Researcher: The target is a DUF2169 domain-containing protein from an unclassified Caulobacter, possibly just one domain of it.

Target sequence: MTQMSYLDFPLGEASLEARAQDPGHPPAFFCSGVGQIAGSEVHKANLFLVRRSGDDPADCGELELRDRAWSGRLLFEPAAFGLLMRAFFAPAETKLSVQFFAHPDGDALKVRQLSFGVTRLT

Starting minibinder: MYSEEEIESFIYKILDELEKNGKDPAKIAIKEFQKKFPNIKVKINIDEDGYIYLYAQRKKKKQ

Here is the predicted structure of the unmutated complex.
Amino acid sequence: MTQMSYLDFPLGEASLEARAQDPGHPPAFFCSGVGQIAGSEVHKANLFLVRRSGDDPADCGELELRDRAWSGRLLFEPAAFGLLMRAFFAPAETKLSVQFFAHPDGDALKVRQLSFGVTRLT
Amino acid sequence: MYSEEEIESFIYKILDELEKNGKDPAKIAIKEFQKKFPNIKVKINIDEDGYIYLYAQRKKKKQ
Repeated sequence: MTQMSYLDFPLGEASLEARAQDPGHPPAFFCSGVGQIAGSEVHKANLFLVRRSGDDPADCGELELRDRAWSGRLLFEPAAFGLLMRAFFAPAETKLSVQFFAHPDGDALKVRQLSFGVTRLT
Repeated sequence: MYSEEEIESFIYKILDELEKNGKDPAKIAIKEFQKKFPNIKVKINIDEDGYIYLYAQRKKKKQ
């Protein structure tokens, strides 16, 4: 399945976790979002938003359906993650909007071709 | 206001200082963080393995 998916994340509801000098635990945002994923009737997602550190440039993360919401992670290019960091720390509240393709892989969806935009809410 | 490099460097400066000096200066580090980012609430935690974590959220306005 190659349907276009999208999610909106209000960054006012996001949290950031950063760990002292541990390469296995890079900084990560956690945020609830709403949108449409692979034609599913489940529109809620609670995802980690993380800087990609792996060697597969096509890997933009993985989603699993858990109970009534999608869970998992979205992997951002370093430059994109930097913009997310700036948006989260900015005085004005912002919304992160993402678009991507979701490819089935067993019970999970592989996220591909992730694009994003940031919009000021106030 | 701040670039992504400035933000990340500040976060890791705080975390590195806490790791080097222990958690005794955590209250000072939190005040320093909130002075730089007054719109952000921050907590310092320790996990089960003894790693120091910084946890940040945007402050919510009261109605």

Modeller: All structures and binding outcomes here are computer predictions, not measurements.

Researcher: The first trial makes L15F and E19R in the binder's first helix. L15 lies against target A18, R19 and A20, and E19 against A20. What happens?

Modeller: Predicted binding is weaker. F15 keeps the same neighbours and the new arginine hydrogen-bonds to A20's backbone, but binder I11 and Y12 lose target F89 and P27. The bulkier ring may displace the helix.

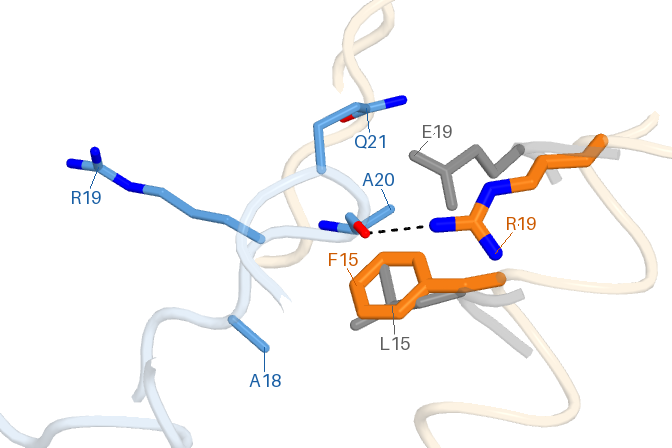
L15F and E19R beside target A18, R19, A20 and Q21, with old side chains gray, new ones orange and target residues blue. The close-ups each come from a single predicted structure, whose polar contacts are dashed; the text goes by what most predictions agree on, which may be fewer bonds.

Researcher: What about Y2F with D16N? Y2 grazes target R86, and D16 hydrogen-bonds to target Q21.

Modeller: Predicted binding is stronger, and this becomes the parent sequence. F2 still only grazes R86, N16 has no lasting contact, and binder Y55 shifts from target S15 to E17. These contacts don't explain the gain.

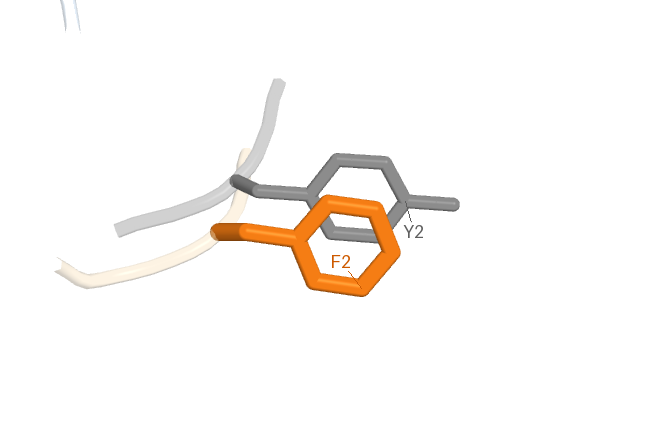
Y2F, with no target residue near enough to draw.

Researcher: Next come Y53D and K60R. Y53, on the second strand, rests on target E17 and R19 and hydrogen-bonds to the latter. K60 forms a salt bridge with target E13.

Modeller: Predicted binding is about the same, so the parent sequence stays. D53 and binder D47 both pair with R19, while R60 lets go of E13. The new charge pairs may offset the losses.

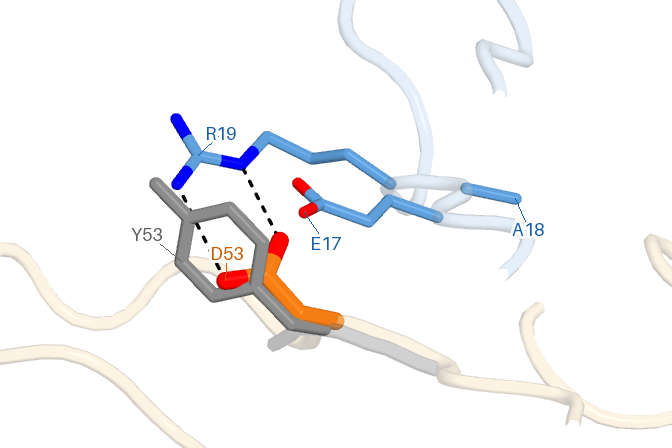
Y53D with target E17, A18 and R19.

Researcher: And F2W with I11A? F2 brushes target R86, and I11 lightly touches target L16, A18, M85 and F89.

Modeller: Predicted binding is much weaker, with no reliable placement of the binder. Alanine might leave a hollow beside that hydrophobic patch, but the tryptophan could also be responsible.

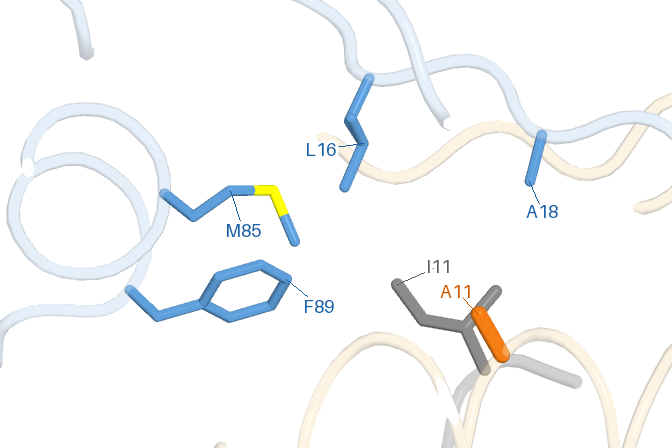
I11A with target L16, A18, M85 and F89.

Researcher: The next trial pairs G50A and L54I on the second strand. G50 has no regular target contact, while L54 makes a backbone hydrogen bond with target A18.

Modeller: The pair weakens predicted binding. That bond survives and A50 skims target Q21, but binder Y53 loses its hydrogen bond to target R19, and Y55 leaves E17 for S15. Branching near the backbone at 54, or losing glycine's flexibility, may disturb the strand's fit.

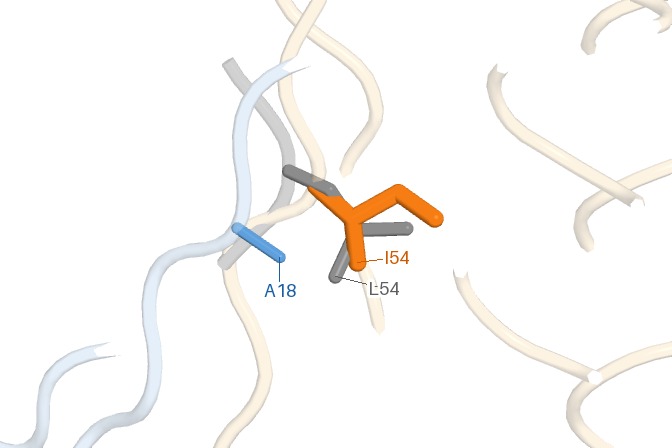
L54I with target A18.

Researcher: How do I7R and A56V fare? I7 sits against target M85, R86 and F89. A56 touches target L16 and pairs with its backbone.

Modeller: Predicted binding is far weaker, and no trustworthy pose emerges. Arginine plausibly brings charge into a greasy patch beside another arginine, and valine may crowd L16. Either could suffice.

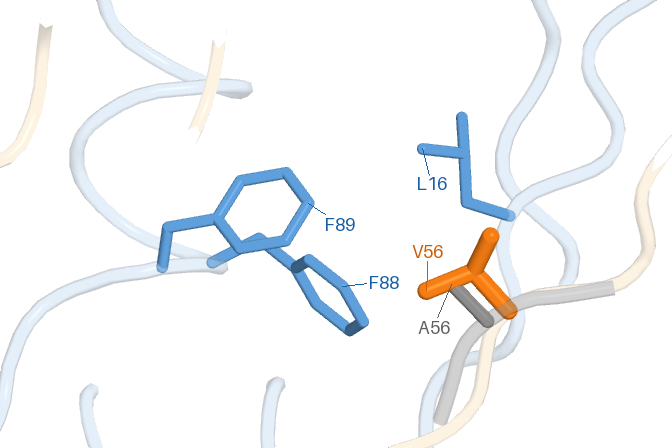
A56V with target L16, F88 and F89.

Researcher: Now M1S and N39Q. M1 just reaches target R86, and loop residue N39 hydrogen-bonds to the backbone of target A90.

Modeller: These give stronger predicted binding, and both enter the parent sequence. S1 makes no steady contact, while Q39 bonds to the backbones of both F89 and A90. Glutamine's extra reach may help, though its effect isn't separated from the serine's.

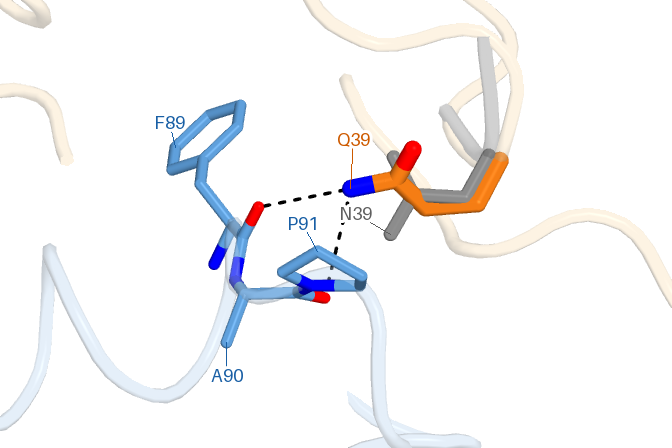
N39Q with target F89, A90 and P91.

Researcher: What do E8L and I52V do? E8 has a salt bridge with target R51, and I52 a backbone hydrogen bond with target A20.

Modeller: They leave predicted binding essentially unchanged and aren't kept. L8 settles against target P27 and M85, while V52 only brushes A18, R19 and A20. Hydrophobic packing may compensate for the lost polar contacts.

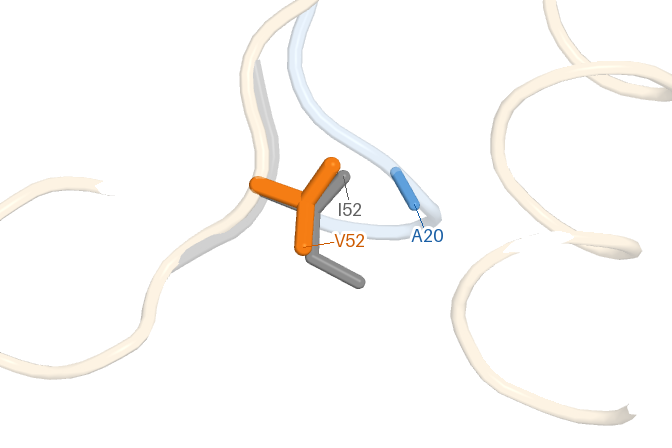
I52V with target A20.

Researcher: Next is S3Y with L15F. S3 grazes target R86, and L15 contacts target A18, R19 and A20.

Modeller: Predicted binding comes out much weaker. Y3 leans on R86 and F15 keeps leucine's partners, but binder I7 loses R86 and I11 loses target F89. Both L15F trials break that I11 contact, suggesting the ring is too large, although it is never tested alone.

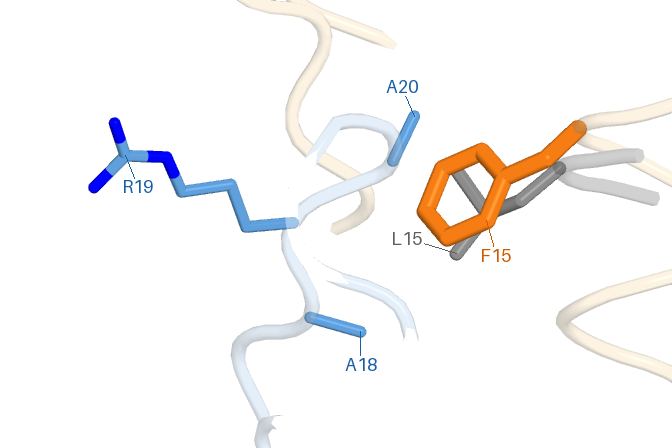
L15F with target A18, R19 and A20.

Researcher: And P25A with F37M? P25, in the second helix, makes no stable target contact. F37 rests on target F89.

Modeller: There is little change in predicted binding, so the parent sequence stands. A25 stays clear of the target and M37 still covers F89. A flexible hydrophobic side chain seems able to replace the ring.

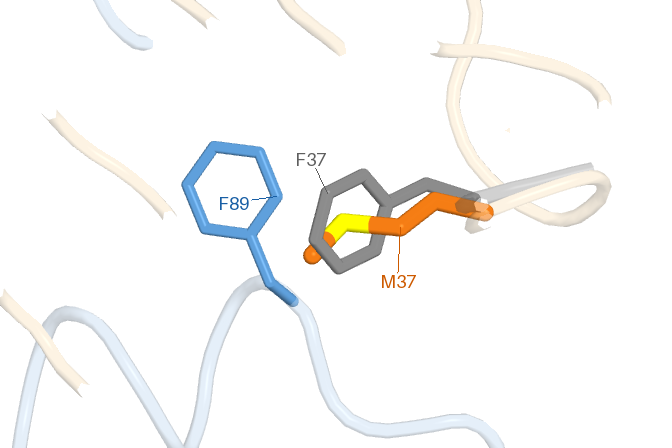
F37M with target F89.

Researcher: What about F37R with I40F? Both original residues touch target F89, and I40 also touches F88.

Modeller: Much weaker binding is predicted. R37 hydrogen-bonds to F89's backbone and lies against target P91, while F40 keeps both aromatic partners. Binder E4 loses target R51, G82 and M85. Added charge or bulk around F89 may shift the first helix.

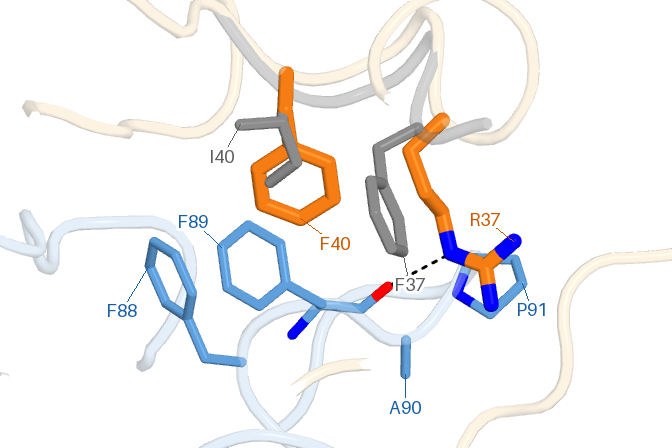
I40F and F37R with target F88, F89, A90 and P91.

Researcher: Then Y51E and Q57S. Binder Y51 lies on target R19, and Q57 on target S15.

Modeller: Predicted binding holds about level, and neither is adopted. E51 only skims target R19, A20 and Q21, and S57 skims A14 and F88. The original side chains probably contribute little.

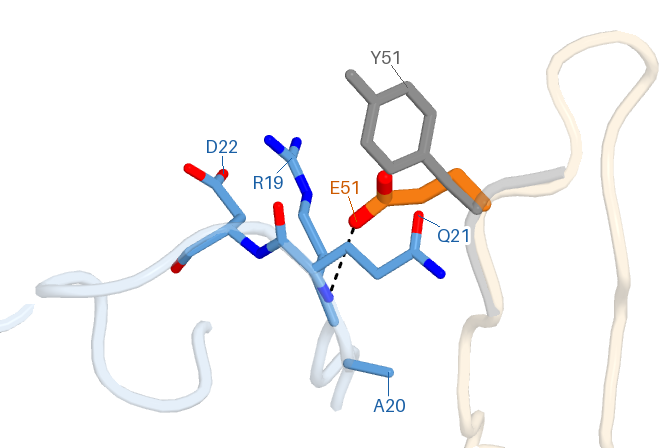
Y51E with target R19, A20, Q21 and D22.

Researcher: How about E4M and L54V? E4 forms a salt bridge with target R51 and touches G82 and M85. L54 pairs with target A18's backbone.

Modeller: Predicted binding weakens sharply. M4 contacts target F81, G82 and M85 but cannot make the salt bridge. V54 keeps the backbone bond, yet binder Y53 loses its hydrogen bond to target R19, as with isoleucine. Both the missing charge and the strand's fit could matter.

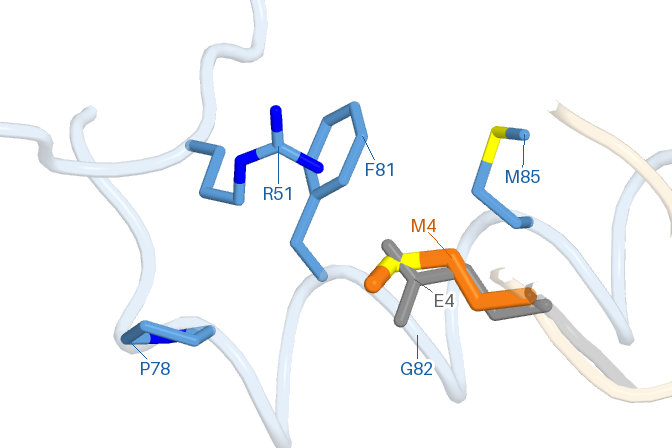
E4M with target R51, P78, F81, G82 and M85.

Researcher: Next, Y12W and F33Q. Y12 sits on target P27, and F33 on target F89.

Modeller: The prediction is for far weaker binding. W12 contacts target P23 instead, Q33 makes no lasting contact, and binder I11 also loses F89. A polar glutamine probably opens the hydrophobic cluster around F89, though the tryptophan may share the blame.

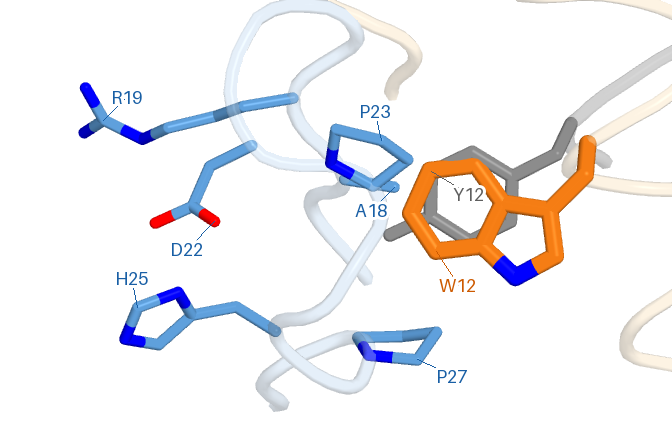
Y12W with target A18, R19, D22, P23, H25 and P27.

Researcher: What follows from I7V and R58K? I7 contacts target M85, R86 and F89. R58 touches target G12 and E93 and hydrogen-bonds to the backbones of F88, A90 and P91.

Modeller: Predicted binding is much weaker. V7 no longer reaches R86, and binder I11 loses F89. K58 still bonds to F88 and A90, but trades P91 for A92 and leaves E93. Valine may underfill the patch, and lysine may fit the backbone oxygens less well than arginine's broad tip.

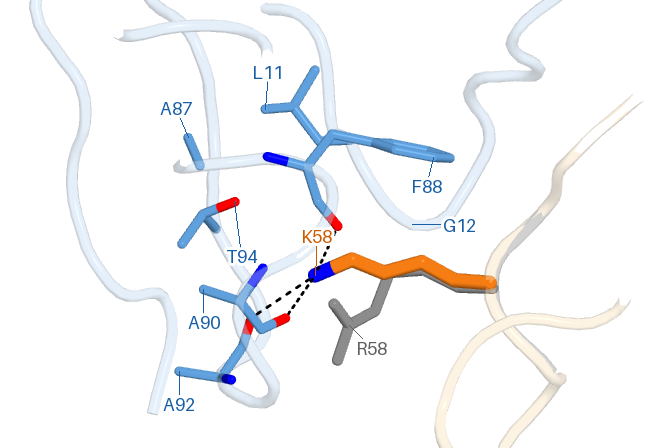
R58K with target L11, G12, A87, F88, A90, A92 and T94.

Researcher: And Y12L with L54A? Y12 rests on target P27, and L54 has its backbone bond to target A18.

Modeller: This pair makes predicted binding far weaker. L12 loses P27. A54 keeps the backbone bond, but binder A56 stops packing against target L16. Leucine at 54 may support the strand in a way its replacements cannot, though each came with another mutation.

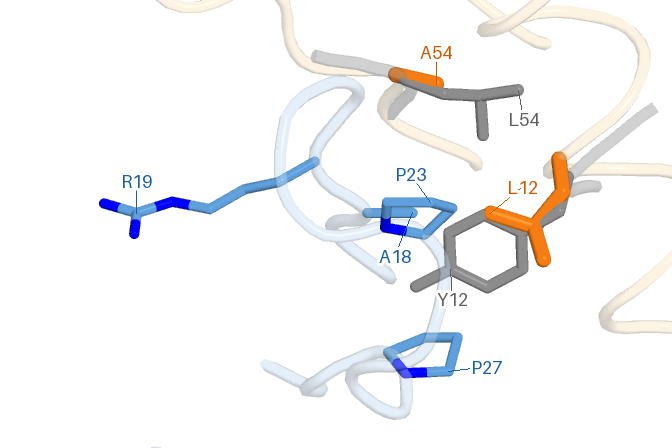
L54A and Y12L with target A18, R19, P23 and P27.

Researcher: Which design is best overall, and what does this target want?

Modeller: The best carries M1S, Y2F, D16N and N39Q, and its predicted binding is much stronger than the starting design's, with a confidently modelled interface.

Final sequence: SFSEEEIESFIYKILNELEKNGKDPAKIAIKEFQKKFPQIKVKINIDEDGYIYLYAQRKKKKQ

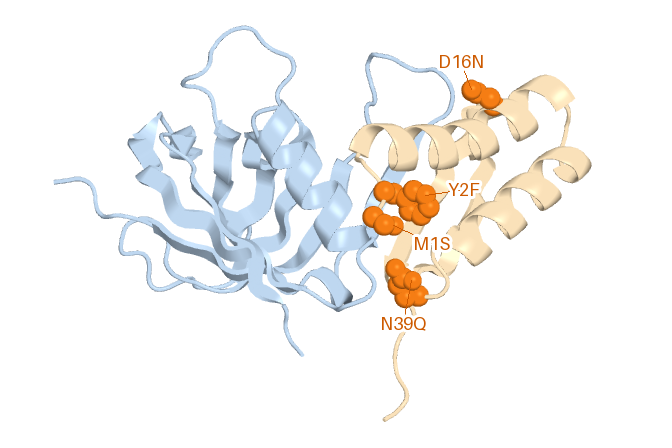
The final complex, with the target pale blue, the binder pale orange and side chains that differ from the start as orange spheres.

The predictions favor a binder strand whose positions 52, 54 and 56 pair with the backbones of target A20, A18 and L16, preferably with leucine at 54 and alanine at 56. They also favor a hydrophobic cluster around target F89, made from binder I7, I11, F33, I40 and phenylalanine or methionine at 37. Binder Y12 covers target P27, and L15 fits against target A18 to A20.

Around that core, the favored polar contacts are binder E4 with target R51, and binder Q39 and R58 with the target backbone from F88 to P91. Binder positions 8, 25, 51, 53, 57 and 60 appear more tolerant.

Since all mutations came in pairs, these preferences are inferences. They argue against putting charged or polar side chains in the F89 cluster, shrinking its members, enlarging 15 or 40, and replacing E4, Y12, L54 or R58.